# Fitting an antibody to a charged helical surface

The surface this antibody covers on Topoisomerase I damage affected protein 2 is built mainly from two helical stretches. One mixes hydrophobic side chains with lysines, and the other is rich in glutamate and arginine.

The target: MMSPTGLRSPSNPRSAAASPRPSFDSDLLRAYMKKLLQSTLQTATWPPARERDRVKAWMKEIGERVKERMLEIQPRGYKYIVMTQINENLGQGGRADMVCHWEDTDTVAQEMFANESIICICVAFAVRTI

The starting antibody variable domains: VH: EVQLQESGAELMKPGASVKISCKATGYIVTKHFTEWIKQRPGHSLEWIGEIYPDFGRIYYNEKVKGKVTFTADASSNTAYMQLSSLTSEDSAVYYCARPYAGHKYWGQGTTLTVSS VL: DIELTQSPATLSVTPGDSVSLSCRASQSVELLFHWYQQKSHESPRLLIKYVSKSLSGIPSRFSGSGSGTDFTLSINSVETEDFGVYFCQQDMYFPYTFGGGTKLDIK

Modelled complex:
């Protein structure tokens, strides 16, 4: 089953029998990411040039808070990478994709937020260690 | 051991202001959200808002905007909620909480009584 | 504001009974939904986070289920220490909101 985010992990659709190790709960993380992006950016506007450090601050905050939640969900056994991108919304188009060499226990969560002024994409990877 | 110790009960007159404290131990108060929750007798819990000092995030429930101010002090590791222009509707128990997927750590509550 | 409607308002039960407490949200809160217990003169205590995940130290007789808008807290074989008020809470949308509570009383 494909997720609305367009990213799939072989370990996600496995429920049930013969699942010997805990996996990372990416559905829970996606729910949190949706809340976080909305609460952080709902009233955000693309700042004027003298205030562009605000965008960097938003990306740092979002990245740190997503990472902190991933550690709360699964404190051991994974490495976490969070990528946050914020662009001014000028009605432009764009596409991005990704090709991975996955293990069954690796997973990814992606969420997007947009308002009339900004577009934000956040991608969080949970890569099983050992 | 995360603990939140609130200030003691308050008896106040209408129109006054009060500042309730929430001293944190076991973590650094400026690096986490502190949430504030009101509970009037015979009523459910009401979320007042939250503060995350290091990220500069302060959120107030619209219903209390202008009534409530959150602050925090790093040196004493204490969060504060100030209520102004008190009325009898402000009589309640006020809790501070550290959000941890649904308010895992709670203060003991501060009872505020506003009477003439 | 997201309204959380708890039912019933009061449950009178004998220890050993099994009960279900309902909470319905006015719109989807996804998985950001939690259950608390509050005993007389105490602070609320988190029982179940994220719909169904029990906290460490919570008796296994407590379980949560549901999705989106409809949620249930189940208590199998109620014990005398379980009497008190149970609140649901969502933290998906500001302002975060609580249900009105279900009081679990001894019959």
């Amino acid at each position: 089953m494909m997720s609305p985010t367009g990213l799939r992990s072989p370990s996600n659709p496995r429920s049930a029998a013969a699942s010997p190790r805990p996996s990372f709960d990416s559905d829970l993380l996606r729910a949190y990411m949706k809340k976080l992006l909305q609460s952080t950016l709902q009233t955000a506007t693309w700042p004027p040039a003298r205030e562009r450090d605000r965008v960097k601050a938003w990306m740092k905050e979002i990245g740190e808070r997503v990472k902190e939640r991933m550690l709360e969900i699964q404190p051991r056994g994974y490495k976490y990478i969070v990528m946050t991108q914020i662009n001014e919304n000028l009605g432009q188009g764009g596409r991005a994709d990704m090709v991975c060499h996955w293990e069954d226990t690796d997973t990814v969560a992606q969420e997007m937020f947009a308002n009339e002024s900004i577009i934000c994409i956040c991608v969080a990877f949970a890569v099983r260690t050992i | 051991e995360v603990q939140l110790q609130e200030s003691g009960a308050e008896l106040m007159k209408p129109g006054a202001s009060v500042k309730i404290s929430c001293k944190a131990t076991g973590y650094i108060v400026t690096k986490h959200f502190t949430e504030w929750i009101k509970q009037r007798p015979g009523h459910s819990l009401e979320w007042i808002g939250e503060i995350y000092p290091d990220f500069g995030r302060i959120y107030y429930n619209e219903k209390v905007k202008g009534k409530v101010t959150f602050t925090a002090d790093a040196s004493s590791n204490t969060a504060y909620m100030q209520l102004s222009s008190l009325t009898s509707e402000d009589s309640a128990v006020y809790y501070c909480a550290r959000p941890y997927a649904g308010h895992k750590y709670w203060g003991q509550g501060t009872t505020l009584t506003v009477s003439s | 504001d997201i309204e959380l409607t708890q039912s019933p308002a009061t449950l009178s039960v004998t220890p050993g009974d099994s009960v279900s407490l309902s909470c319905r949200a006015s719109q989807s809160v996804e998985l950001l939904f939690h259950w608390y217990q509050q005993k007389s003169h105490e602070s609320p205590r988190l029982l179940i986070k994220y719909v169904s995940k029990s906290l460490s130290g919570i008796p296994s007789r407590f379980s949560g289920s549901g999705s989106g808008t409809d949620f249930t807290l189940s208590i199998n074989s109620v014990e005398t220490e379980d009497f008190g008020v149970y609140f649901c809470q969502q933290d998906m949308y500001f302002p975060y909101t609580f249900g009105g509570g279900t009081k679990l009383d001894i019959k």

None of these binders was made or assayed, so all structures and outcomes are computed predictions. Numbering runs sequentially along each chain rather than following an antibody scheme. Each variant is compared with the parent sequence, the best design up to that point.

## Contacts across both helices

Q: What does heavy-chain R57Y + light-chain Y50F do? Arg57 rests against target Thr40 and forms a salt bridge with target Glu61, while Tyr50 touches target Leu28 and hydrogen-bonds to target Arg69.

A: It is predicted to destabilize the complex greatly, and no reliable binding geometry emerges. Each edit removes a polar interaction, so either could be responsible.

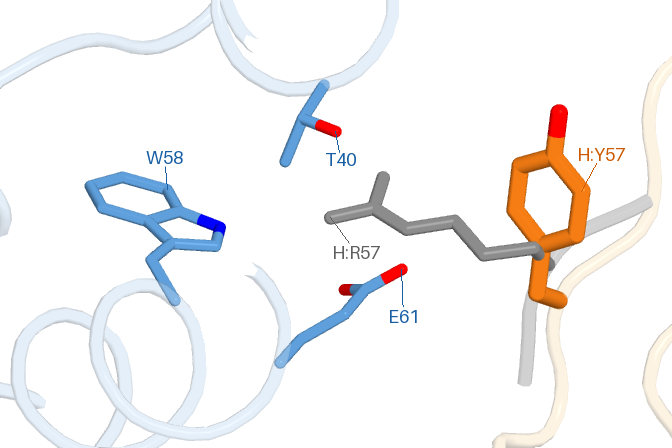
Heavy-chain R57Y overlaid on the parent pose near target Thr40, Trp58 and Glu61, with the old side chain gray, the new one orange and target residues blue. The close-ups each come from a single predicted structure, whose polar contacts are dashed; the text follows the consensus of the predictions, so the two can differ.

Q: How about heavy-chain A101H + light-chain L32Q? Ala101 grazes target Glu72, and Leu32 lies against target Ala31 and Lys35.

A: Strong destabilization is predicted, with no clear placement. Glutamine may suit leucine's nonpolar contact poorly, or histidine may crowd its neighbours.

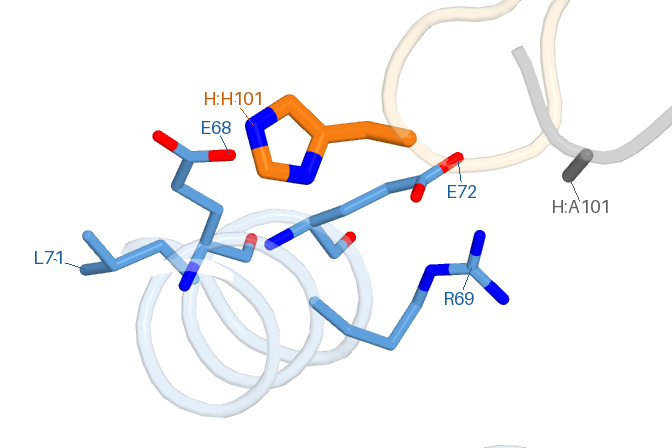
Heavy-chain A101H on the parent pose, near target Glu68, Arg69 and Glu72.

Q: What follows from light-chain L31W + Y93K? Leu31 contacts target Asp27 and Leu28, while Tyr93 just reaches target Gln38.

A: The modelled complex is far less stable, and its contacts are uncertain. Tryptophan may be too bulky, and the added lysine may be unwelcome near the target's own lysines.

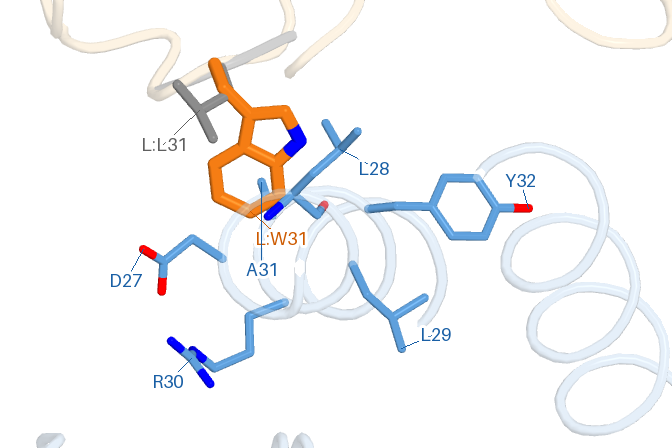
Light-chain L31W on the parent pose, near target Asp27, Leu28 and Ala31.

Q: And light-chain Y50S + Y96D? Tyr50 spans target Leu28 and Arg69, and Tyr96 brushes target Lys35.

A: This variant is predicted to stabilize the complex and becomes the parent sequence. Ser50 keeps the leucine contact but loses the hydrogen bond, and light-chain Phe94 now settles against target Lys35. Asp96 only skims that lysine, though its negative charge may help.

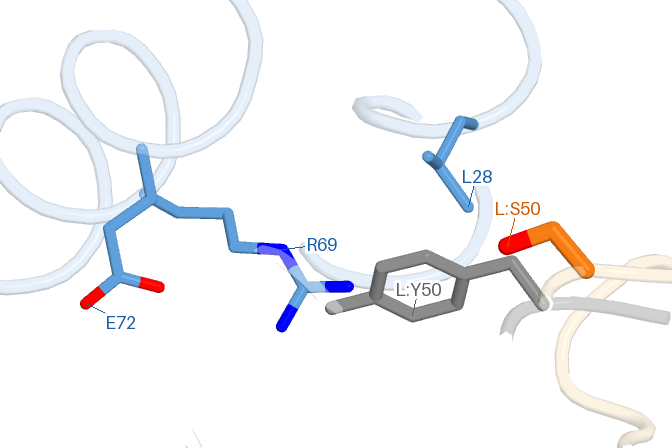
Light-chain Y50S with target Leu28, Arg69 and Glu72.

## The second heavy-chain loop and the light-chain loops

Q: What happens with heavy-chain F55K + R57Y? Phe55 lies across target Glu61, Glu64 and Arg65. Arg57 pairs with target Glu61 but sits near the like charge of target Arg65.

A: The pair is predicted to destabilize the complex severely, leaving no dependable pose. Losing the aromatic packing and the salt bridge probably outweighs any relief from repulsion.

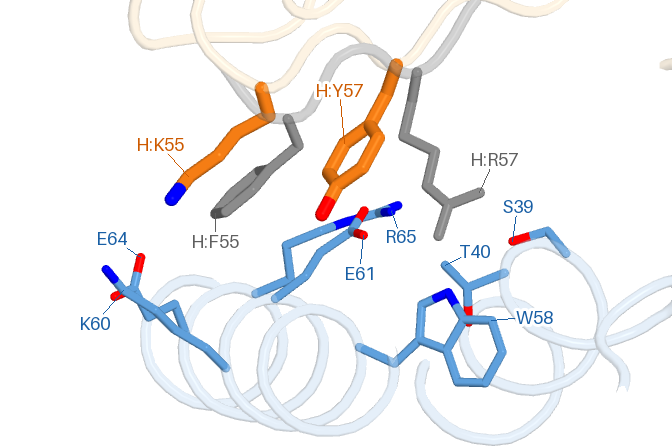
Heavy-chain F55K + R57Y on the parent pose, near target Thr40, Glu61, Glu64 and Arg65.

Q: How does light-chain D91Y + M92F fare? Asp91 hydrogen-bonds through its backbone to target Lys35, and Met92 leans on target Lys34.

A: Predicted stability falls sharply, and the new contacts are unresolved. One possibility is that a rigid ring cannot follow the lysine side chain as flexible methionine does.

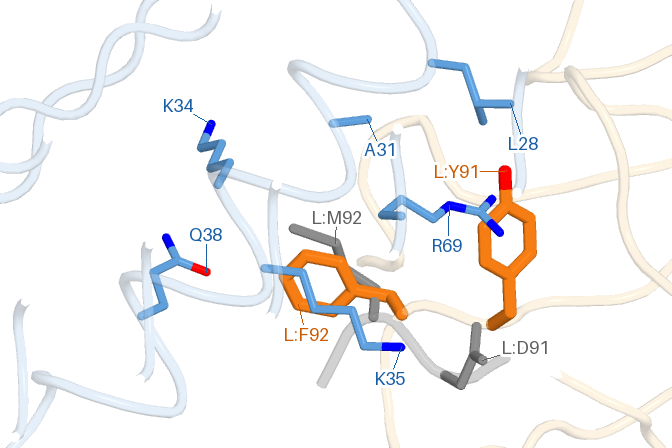
Light-chain D91Y + M92F with target Ala31, Lys34 and Lys35.

Q: What about heavy-chain Y59G + light-chain E30Q? Tyr59 lightly touches target Ser39, Thr40 and Arg65, while Glu30 forms a salt bridge with target Lys34.

A: A large destabilization is computed, without a settled pose. Glutamine gives up the charge pair, and glycine may loosen the heavy-chain loop.

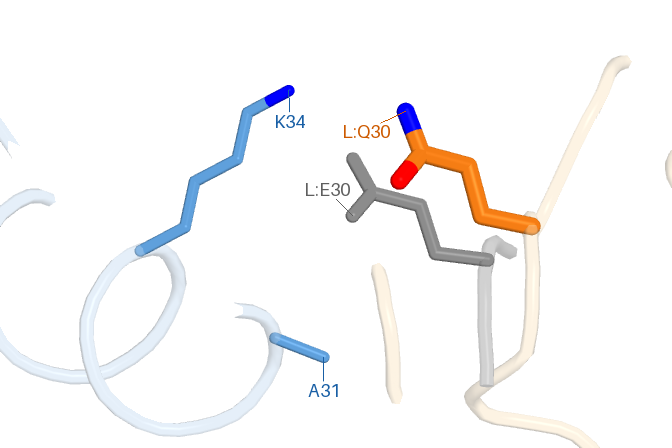
Light-chain E30Q on the parent pose, near target Ala31 and Lys34.

Q: What comes of heavy-chain D54S + K104A? Neither original residue has a steady contact with the target.

A: The edits are predicted to stabilize the complex, and both are carried forward. The new residues also lack steady contacts, but hydrogen bonds appear elsewhere: heavy-chain Tyr52 to target Glu68, heavy-chain Tyr59 to the backbone of target Ser39, and heavy-chain Tyr100 to target Lys35. The benefit seems indirect, perhaps through a shift in how the loops sit.

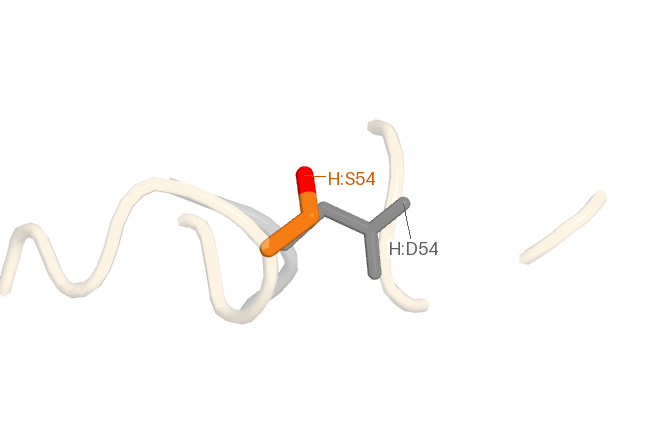
Heavy-chain D54S, with no target residue close enough to draw.

Q: Where does heavy-chain F55T + R57D lead? Phe55 covers target Glu61 and Arg65, and Arg57 still pairs with that glutamate.

A: It is expected to destabilize the complex greatly, and no trustworthy pose results. Aspartate would put a negative charge beside the glutamate, while threonine offers less packing surface than a ring.

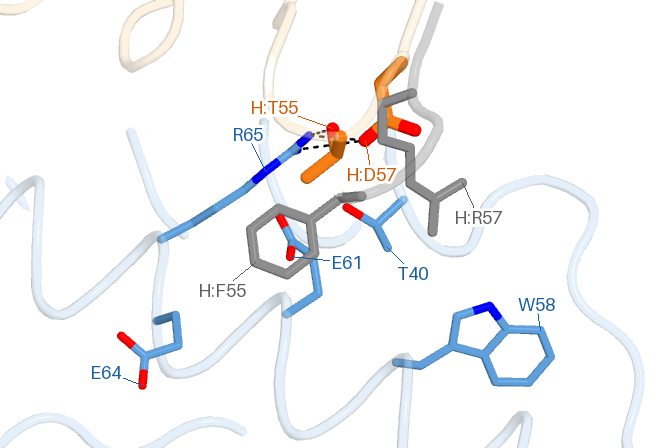
Heavy-chain F55T + R57D with target Thr40, Glu61 and Arg65.

Q: What is the effect of heavy-chain F55Y + light-chain L32I? Phe55 meets target Glu61 and Arg65, and Leu32 meets target Ala31 and Lys35.

A: Though conservative, the pair is predicted to be strongly destabilizing. There are no reliable contacts to explain why, but at least one site may be sensitive to exact shape.

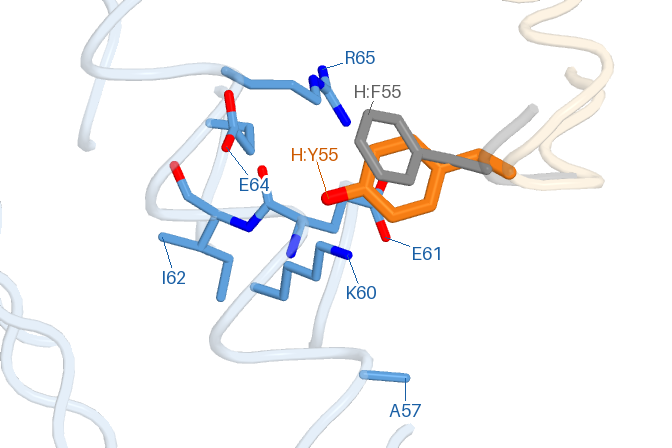
Heavy-chain F55Y on the parent pose, near target Glu61, Glu64 and Arg65.

Q: And heavy-chain Y59K + light-chain L32Y? Tyr59 bonds to the backbone of target Ser39, while Leu32 sits against target Ala31 and Lys35.

A: The computed complex is much less stable and has no clear geometry. Lysine may fail to replace the hydrogen bond, and tyrosine may overfill leucine's space.

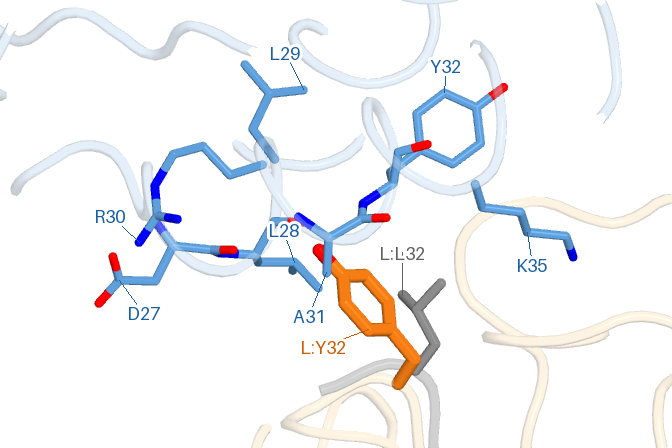
Light-chain L32Y on the parent pose, near target Leu28, Ala31 and Lys35.

## Around target Lys35 and Arg65

Q: What does light-chain D91F + F94Y do? Asp91 bonds through its backbone to target Lys35, and Phe94 rests on target Lys35 and Ser39.

A: It is predicted to stabilize the complex and becomes the parent sequence. Phe91 keeps the backbone bond, which needs no particular side chain, and Tyr94 keeps the same packing partners. These unchanged contacts do not explain the gain.

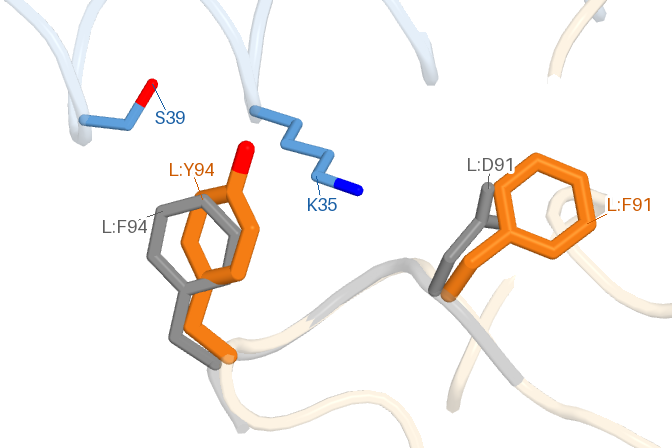
Light-chain D91F + F94Y with target Lys35 and Ser39.

Q: How about heavy-chain Y100E + light-chain E30W? Tyr100 lies against target Tyr32 and Arg69, hydrogen-bonding to target Lys35 and, through its backbone, to that arginine. Glu30 pairs with target Lys34.

A: The prediction is a major destabilization, with the pose left uncertain. Removing both a well-connected ring and a salt bridge is the likely cause.

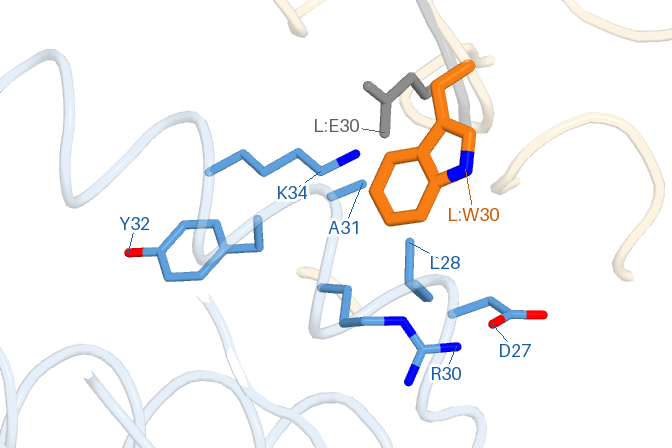
Light-chain E30W on the parent pose, near target Asp27, Ala31 and Lys34.

Q: What happens with heavy-chain F33R + light-chain Y94F? Phe33 presses against target Arg65, and Tyr94 against target Lys35 and Ser39.

A: This variant is predicted to destabilize the complex, though less drastically. Phe94 retains its partners, but Arg33 puts a positive charge beside target Arg65, suggesting repulsion. Heavy-chain Tyr100 loses its bond to target Lys35 and light-chain Lys53 loses packing against target Asp25, while light-chain Glu30 gains packing against target Lys34.

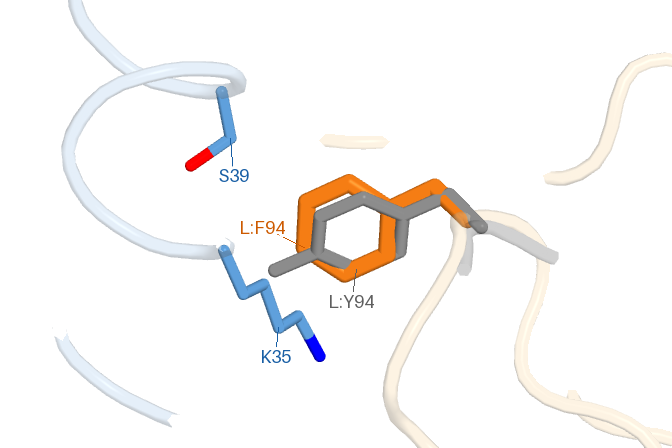
Light-chain Y94F with target Lys35 and Ser39.

Q: What follows from heavy-chain Y52R + light-chain M92N? Tyr52 touches target Arg65 and hydrogen-bonds to target Glu68, while Met92 contacts target Lys34.

A: Modelled stability drops steeply, and no firm placement is found. The new arginine may repel target Arg65, and asparagine lacks methionine's nonpolar reach.

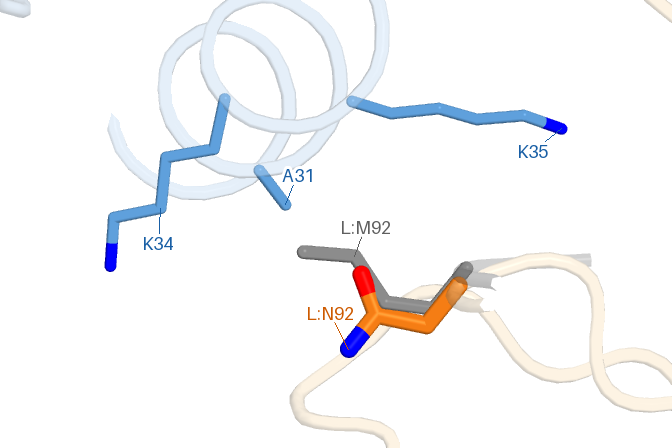
Light-chain M92N on the parent pose, near target Ala31, Lys34 and Lys35.

Q: How does heavy-chain F55D + Y59F fare? Phe55 spans target Glu61, Glu64 and Arg65, and Tyr59 bonds to the backbone of target Ser39.

A: It is predicted to destabilize the complex greatly, with no dependable contacts. Aspartate probably repels the glutamates, and phenylalanine lacks tyrosine's hydrogen-bonding hydroxyl.

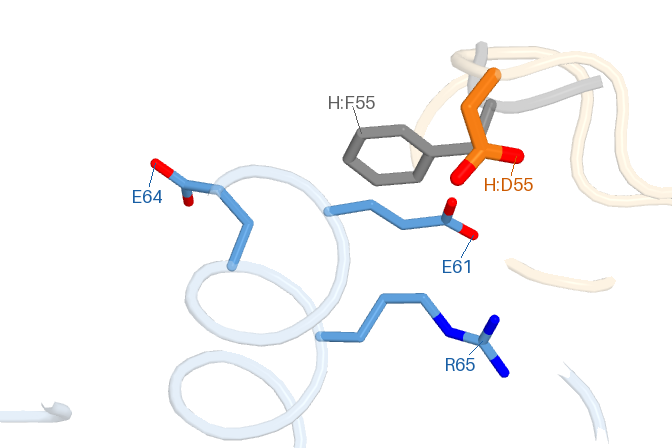
Heavy-chain F55D on the parent pose, near target Glu61, Glu64 and Arg65.

## The whole interface

The best design carries heavy-chain D54S + K104A and light-chain Y50S + D91F + F94Y + Y96D. Its interface is confidently modelled, and the complex is predicted to be far more stable than the starting one.

Its sequence: VH: EVQLQESGAELMKPGASVKISCKATGYIVTKHFTEWIKQRPGHSLEWIGEIYPSFGRIYYNEKVKGKVTFTADASSNTAYMQLSSLTSEDSAVYYCARPYAGHAYWGQGTTLTVSS VL: DIELTQSPATLSVTPGDSVSLSCRASQSVELLFHWYQQKSHESPRLLIKSVSKSLSGIPSRFSGSGSGTDFTLSINSVETEDFGVYFCQQFMYYPDTFGGGTKLDIK

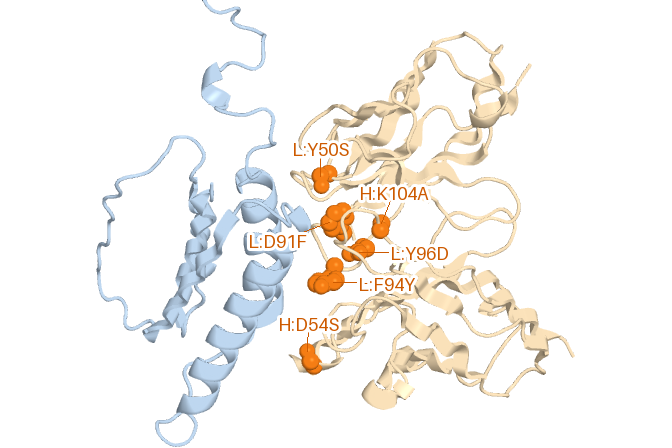
The final complex, with the target pale blue, the binder pale orange and side chains that differ from the start as orange spheres.

Because the edits come in pairs, preferences at single positions remain inferences. Along the target helix from Glu61 to Glu72, the predictions favor aromatic rings around target Arg65, supplied by heavy-chain Phe33, Tyr52 and Phe55. They also favor positive partners for the glutamates, with heavy-chain Arg57 and Arg98 meeting target Glu61 and Glu72 respectively. Heavy-chain Tyr100 links the two helices, and heavy-chain Tyr59 bonds to the backbone of target Ser39.

On the light-chain side, they favor Leu31 and Leu32 over the patch around target Leu28 and Ala31. Each target lysine gets both an acid and a packing partner: light-chain Glu30 and Met92 for target Lys34, and light-chain Asp96 and Tyr94 for target Lys35. Light-chain Lys53 pairs with target Asp25.

The predictions argue against positive charge at heavy-chain 33 or 52, acids at heavy-chain 55 or 57, and reshaping those light-chain leucines. They leave more room for change at light-chain 50, where a small serine suffices, at light-chain 91, which bonds through its backbone, and at heavy-chain 54 and 104, which make no steady contact with the target.